# Side-chain changes in a nanobody designed against a DUF6894 protein

The target was the DUF6894 domain-containing protein of Microvirga aerophila.

Target sequence: MPQYEFYFRHNDKRVKYPRNLNLPGTDAAHAVALKLARALIKASPFWTDLSAEARNAFMVEIIDEAGQLVLSLPFIEAEGTVLRPN

Starting nanobody (numbered sequentially along the chain): QVQLQESGGGLVQAGGSLRLSCTTSGFTSSILTMSWFRQAPGEEREFVGAININNGSTDYADSVKGRFTISRDNAKNTFYLQMNSLKTEDTAVYYCAASRRANSYREKNMDYWGQGTQVTVSS

Modelled complex:
């Protein structure tokens, strides 16, 4: 299975998710990116206080084995229903 | 979100040229592919061409290769479709679309769509 690297980006800074994941393709990688973004949103009590512009500065970026950026997912796209308290 | 707006459509004679524009706005930092699709009346929407935002590589449907060219301006908020040697078969509503996926040209993988602009090629 292809290996993917996952990065959390805020503006011009990246932090690598510490594990590389072997996944069957970019659809699976997209599903993982959604789960990671949602987990961080849930863990961040300040998230709902941020403006839409500030929220849109957070992304998950996915790099394939060739070093290519193959998927970019803003955290705001991962929120789903914004009114659902956890 | 991301907003896309097409412009530049109109009536043109066969053999003529037309340039379409797609202006992007909103939170566009996640876009990796910009694409053009078209839909003639009663037909399914079909891929025309695409550009990878990071490396600038382009790909085109066979029916338009050598006649159509995708480019972007240096400000990176406007993408163009240059259509040369137009044929009556090119008559359609043209849509720009954007994807958060690199090099994925399937309609289902487009995350954002414009409203479309009509191109009519008369004989």
């Amino acid at each position: 299975m292809p290996q993917y690297e996952f990065y959390f980006r805020h503006n011009d800074k990246r932090v690598k998710y510490p594990r590389n994941l072997n996944l069957p393709g970019t659809d699976a990688a997209h599903a993982v990116a959604l789960k990671l973004a949602r987990a961080l949103i849930k863990a961040s009590p300040f998230w709902t206080d941020l403006s839409a512009e500030a929220r849109n500065a957070f992304m998950v970026e996915i790099i394939d084995e060739a070093g290519q950026l193959v998927l970019s997912l803003p955290f705001i796209e991962a929120e789903g229903t914004v009114l659902r308290p956890n | 979100q991301v907003q896309l707006q097409e412009s530049g459509g109109g009536l043109v004679q066969a053999g003529g040229s037309l340039r379409l524009s797609c202006t992007t706005s909103g939170f566009t930092s996640s876009i990796l592919t910009m694409s053009w699709f078209r839909q003639a009346p009663g037909e399914e929407r079909e891929f025309v061409g695409a550009i990878n935002i990071n490396n600038g590589s382009t790909d085109y449907a066979d029916s338009v290769k050598g006649r159509f060219t995708i480019s972007r301006d240096n400000a990176k908020n406007t993408f163009y479709l240059q259509m040369n040697s137009l044929k009556t078969e090119d008559t359609a509503v043209y849509y720009c679309a954007a994807s958060r996926r690199a090099n994925s040209y399937r309609e289902k993988n487009m995350d954002y769509w414009g409203q479309g602009t009509q191109v009519t090629v008369s004989s």

All structures and outcomes described here were computed, and none was measured experimentally.

## S30T/R100N

In silico, S30T/R100N lowered affinity relative to the starting nanobody, which remained the working design. In the binder's CDR1, Ser30 had rested against target Ser72 and Pro74. Arg100 in CDR3 had touched the same pair, forming a main-chain hydrogen bond with Ser72 and a salt bridge with target Glu77. The variant could not be placed reliably, so loss of the salt bridge was only a plausible explanation.

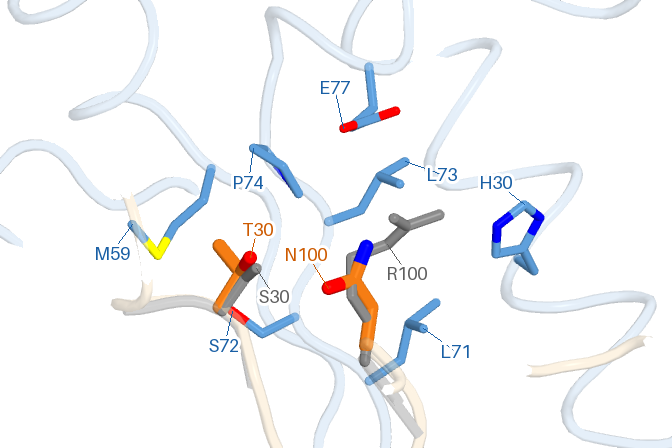
R100N and S30T near target Ser72, Pro74 and Glu77, with old side chains in gray, new ones in orange and target residues in blue. Each close-up shows one of several predicted models, with close polar atoms joined by dashes; the description keeps to bonds found in a majority of the models.

## F27Q/L32T

With F27Q/L32T, the nanobody was predicted to bind less readily, and the pair was dropped. Binder Phe27 had lain against the target helix bearing Glu53 and Asn56, while binder Leu32 had covered target Leu69, Val70, Leu71 and Ser72. No dependable pose emerged. Both replacements were more polar and may have given up useful nonpolar contact.

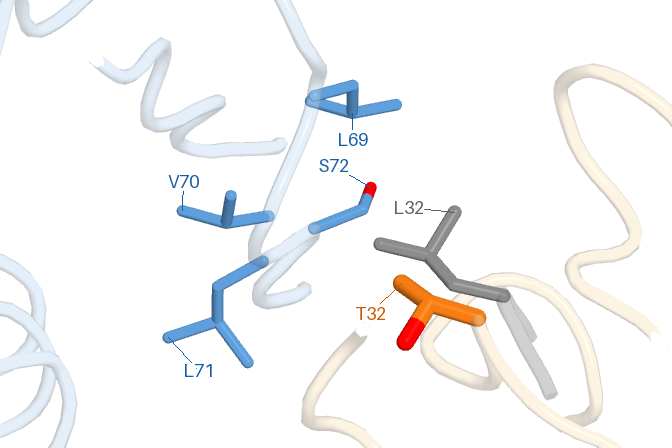
L32T beside target Leu69, Val70, Leu71 and Ser72.

## F27Y/R101Q

Between the working design and the F27Y/R101Q variant, the better predicted binder was the working design. Binder Arg101 had formed a salt bridge with target Asp27, hydrogen-bonded to Thr26 and leaned on Leu71. Glutamine removed its charge, whereas tyrosine added only a hydroxyl to binder Phe27. The lost charge seemed the likelier cause, but the variant's pose was uncertain and neither change was tested alone.

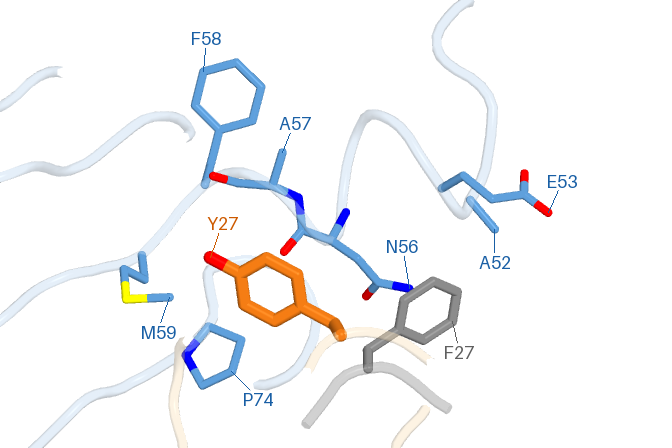
F27Y near target Ala52, Glu53 and Asn56.

## L32A/R101N

For L32A/R101N, binding was expected to be weaker than that of the working design, which was retained. Alanine removed most of the side chain that had spanned target Leu69 to Ser72, and the short, neutral asparagine could not replace the salt bridge to target Asp27. Either loss could have mattered, although there was no trustworthy pose to examine.

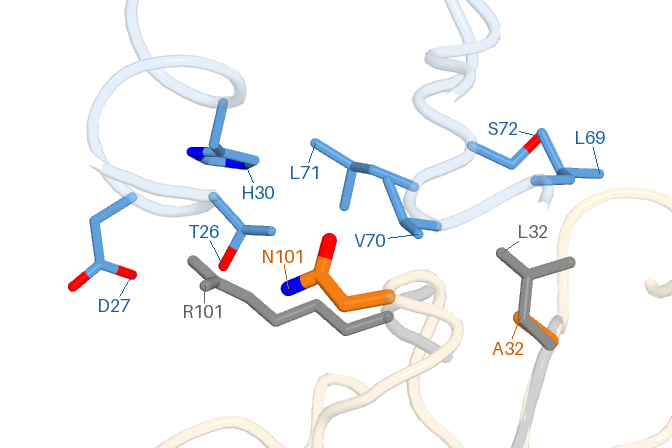
R101N and L32A, overlaid on the earlier design's pose, with target Thr26, Asp27, His30 and Leu69 to Ser72.

## L32W/R100I

In this nanobody, L32W/R100I reduced predicted binding and was not kept. The variant's position on the target was unresolved. Tryptophan may have been too bulky for the site that leucine had occupied along target Leu69 to Ser72, and isoleucine offered no polar group to replace the binder's Arg100 opposite target Glu77.

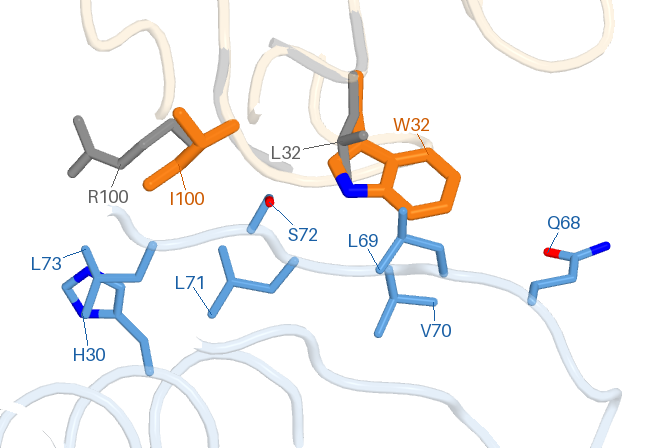
R100I and L32W, overlaid on the earlier design's pose, with target His30 and Gln68 to Leu73.

## N54Q/R100Y

In silico, N54Q/R100Y raised affinity, and this variant became the working design. In CDR2, Asn54 had only grazed target Leu69, whereas the longer Gln54 packed against it. Binder Tyr100 preserved the main-chain bond to target Ser72, lay against Leu73, Pro74 and Glu77, and replaced the salt bridge to Glu77 with a hydrogen bond. An aromatic ring with a polar tip plausibly suited a patch containing both proline and glutamate, although either change could have supplied the gain.

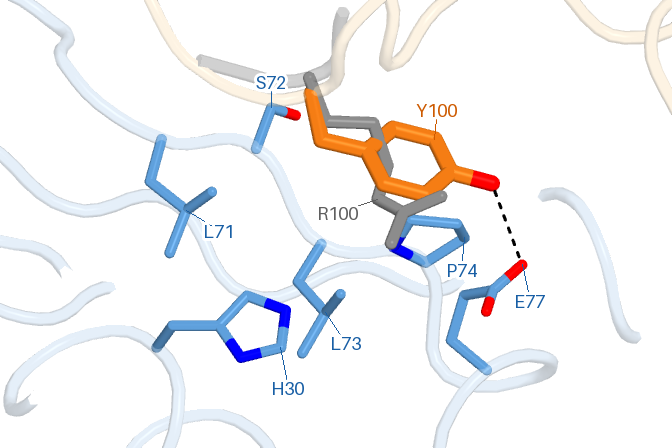
R100Y among target Ser72, Leu73, Pro74 and Glu77.

## N109D/D111N

Once N109D/D111N was added, the nanobody was predicted to bind more readily, and both changes were carried forward. Their own contacts did not explain this: binder Asp109 brought a negative charge near target Asp27, and position 111 had no persistent target contact before or after. Elsewhere, binder Gln1 gained a hydrogen bond to target Asn56, and binder Arg101 gained packing with target Thr26 and a hydrogen bond to His30. The benefit may have come indirectly, through a shift in CDR3.

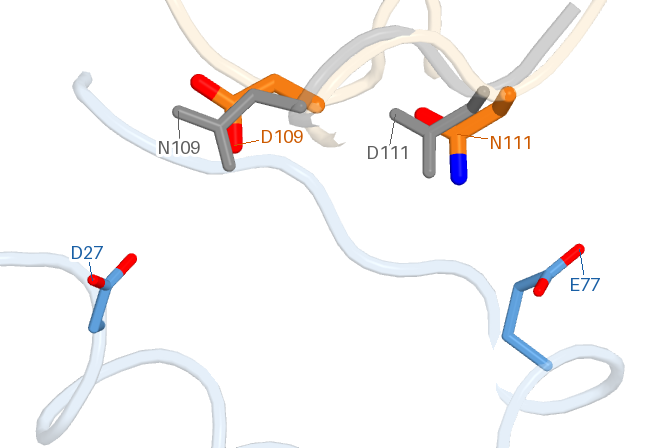
N109D and D111N with target Asp27 and Glu77.

## S30Q/Y100L

Of the working design and the S30Q/Y100L variant, the working design was by far the better predicted binder. Binder Gln30 reached target Met59 as well as Ser72 and Pro74. Binder Leu100 kept the main-chain bond to target Ser72 and the contact with Pro74 but no longer engaged Glu77. The binder's Gln1 also lost target Asn56 and Ile76. New contacts from binder Tyr112 to target Glu77 and from binder Leu32 to target Val70 evidently did not compensate.

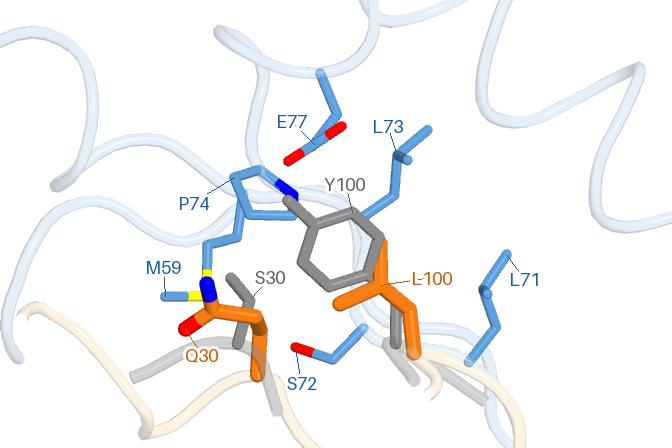
Y100L and S30Q near target Met59, Ser72, Pro74 and Glu77.

## F27R/Y112A

The F27R/Y112A variant was expected to bind more weakly than the working design and was set aside. Binder Arg27 still touched target Asn56 but lost the contact with Glu53, forming no salt bridge despite their opposite charges. Alanine removed the marginal contact of binder Tyr112 with target Glu77. The hydrogen bond from binder Tyr100 to Glu77 also disappeared, as did the contacts of binder Gln1 with target Asn56 and Ile76, suggesting a wider disturbance.

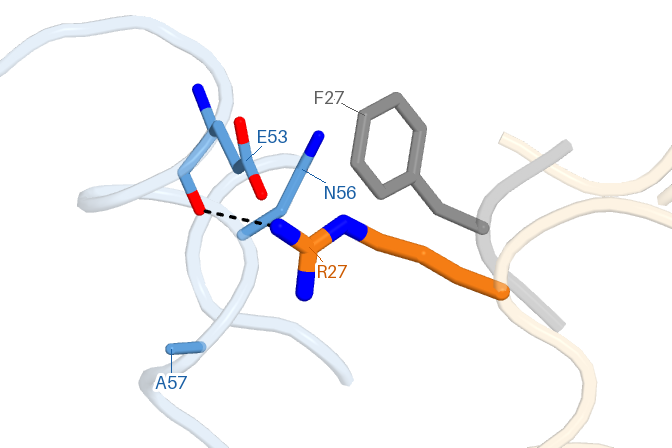
F27R beside target Glu53, Asn56 and Ala57.

## S30R/N55F

In this binder, S30R/N55F sharply reduced computed binding and was discarded. Binder Arg30 left target Ser72, packed against Asn56, Met59 and Pro74, and hydrogen-bonded to the Asn56 backbone. In CDR2, Phe55 settled against target Gln68, which asparagine had only brushed, while neighboring Gln54 lost target Leu69. These contacts did not readily explain so large a decline, though the bigger side chains may have strained the fit.

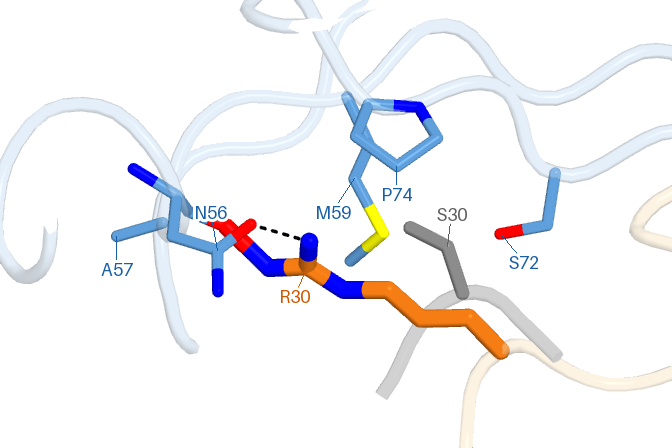
S30R with target Asn56, Met59, Ser72 and Pro74.

## I53T/Y100R

In silico, I53T/Y100R lowered affinity greatly, leaving the working design unchanged. Restoring binder Arg100 recovered the salt bridge to target Glu77. However, adjacent Arg101 lost its hydrogen bond to target His30 and traded packing against Thr26 for a hydrogen bond. Binder position 53 made no lasting target contact with either side chain. The result pointed toward tyrosine over arginine at position 100, although an effect of Thr53 on the shape of CDR2 could not be excluded.

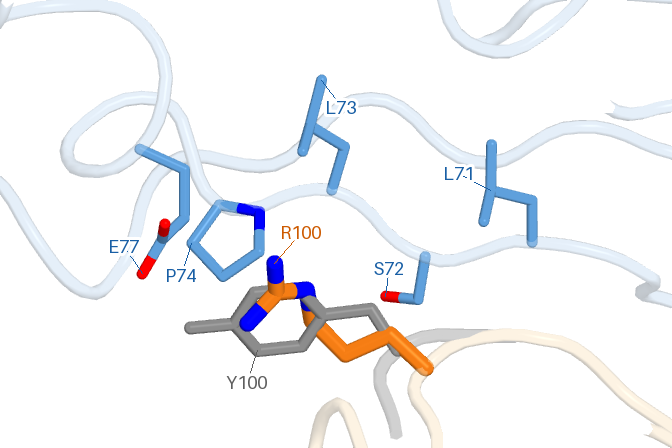
Y100R near target Ser72, Pro74 and Glu77.

## S30K/Y100N

Carrying S30K/Y100N, the nanobody was predicted to bind far less readily, and neither change was kept. No reliable complex was obtained. Asparagine lacked the ring that had covered target Pro74 and Glu77, and lysine placed a long, charged side chain where serine had met target Ser72 and Pro74. Both could have contributed.

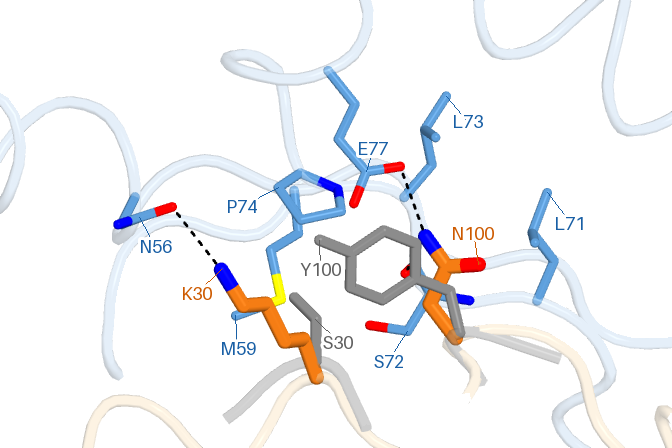
Y100N and S30K with target Asn56, Met59, Ser72, Pro74 and Glu77.

## S30Y/L32H

Compared with the S30Y/L32H variant, the working design remained much the better predicted binder. Binder Tyr30 added contact with target Met59, and binder His32 kept leucine's packing partners while hydrogen-bonding to target Ser72. Meanwhile, binder Tyr100 picked up target His30 and Leu71 and lost its hydrogen bond to Glu77, and binder Gln1 lost target Asn56 and Ile76. The new CDR1 rings may have gained their contacts by displacing more useful ones.

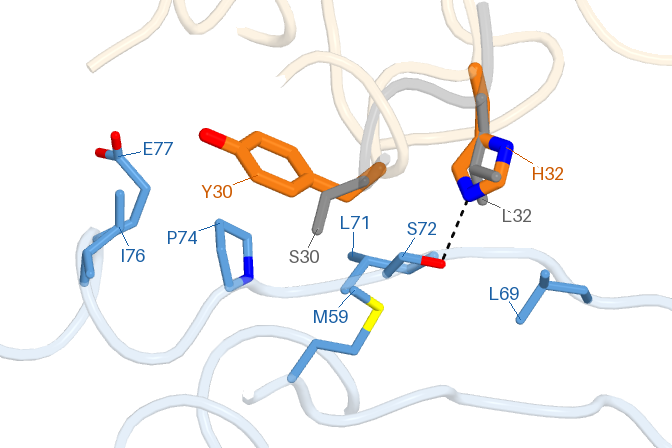
L32H and S30Y near target Met59, Leu69, Leu71, Ser72 and Pro74.

## S30N/L32G

For S30N/L32G, expected binding was far weaker than that of the working design, which stayed in place. Glycine abolished the packing of binder Leu32 against target Leu69, Leu71 and Ser72, probably leaving that largely nonpolar patch uncovered. Binder Asn30 added contact with target Met59, and binder Gln1 again lost target Asn56 and Ile76. The share due to each change was unknown.

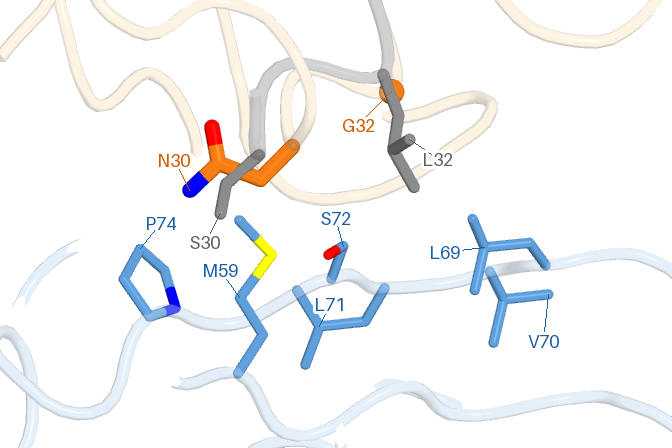
S30N and L32G with target Met59, Leu69, Leu71, Ser72 and Pro74.

## L32R/R106E

In this nanobody, L32R/R106E reduced modelled binding and was not adopted. Binder Arg32 formed a salt bridge with target Glu61 and a hydrogen bond with Ser72 but gave up Leu71. In CDR3, reversing the charge of Arg106 removed its salt bridge to target Asp27. The new polar contacts apparently did not make up for these losses.

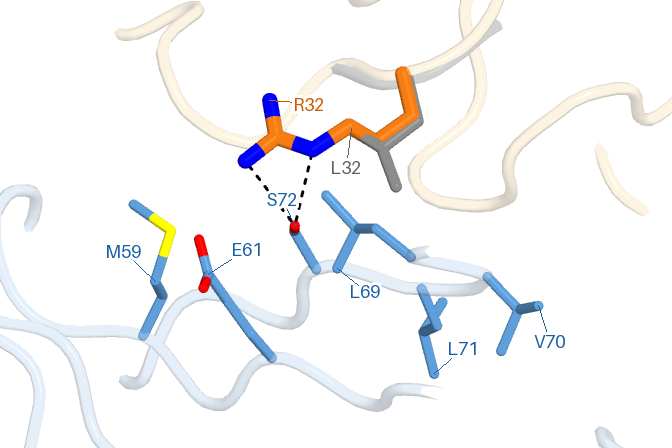
L32R beside target Glu61, Leu69, Leu71 and Ser72.

## S30G/Y105K

In silico, S30G/Y105K raised affinity, and both changes entered the working design. Binder Gly30 only skimmed target Met59 and Ser72, where serine had packed against Ser72 and Pro74. Binder position 105 had no stable target contact in either form, while binder Tyr112 gained a hydrogen bond to target Glu77. Contacts at the changed sites did not explain the improvement. Glycine may have let CDR1 settle more comfortably, or lysine may have acted indirectly.

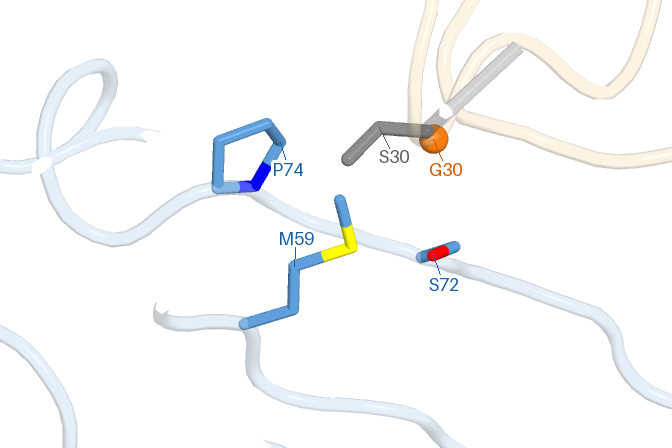
S30G near target Met59, Ser72 and Pro74.

## The final design and the target's preferences

The best design overall carried S30G/N54Q/R100Y/Y105K/N109D/D111N. It was predicted to bind far better than the starting nanobody, with moderate confidence in the modelled interface.

Final sequence: QVQLQESGGGLVQAGGSLRLSCTTSGFTSGILTMSWFRQAPGEEREFVGAINIQNGSTDYADSVKGRFTISRDNAKNTFYLQMNSLKTEDTAVYYCAASYRANSKREKDMNYWGQGTQVTVSS

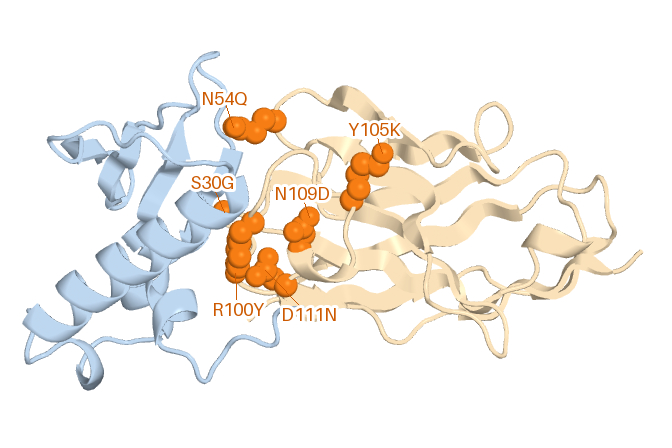
The whole final complex, with the target in pale blue, the binder in pale orange and side chains differing from the start as orange spheres.

The predictions favored a CDR3 paired with a target strand, through main-chain bonds from binder Tyr100 and Ala102 to target Ser72 and Val70. Tyrosine appeared best suited to position 100, covering target Pro74 while hydrogen-bonding to Glu77, which binder Gln1 and Tyr112 also engaged. Arginines at binder positions 101 and 106 supplied positive charge opposite target Asp27.

Around this core, the favored designs kept an aromatic Phe27 against the target helix from Ala52 to Asn56, a medium-sized nonpolar Leu32 over target Leu69 and Leu71, and a Gln54 long enough to reach target Leu69. Binder position 30 was best kept small, as glycine or serine.

Because all changes came in pairs, these preferences remained inferences. The predictions disfavored every design that enlarged binder position 30, replaced Phe27 or Leu32, removed the positive charge at 101 or 106, or placed asparagine, isoleucine or leucine at 100, even when the new side chains added contacts.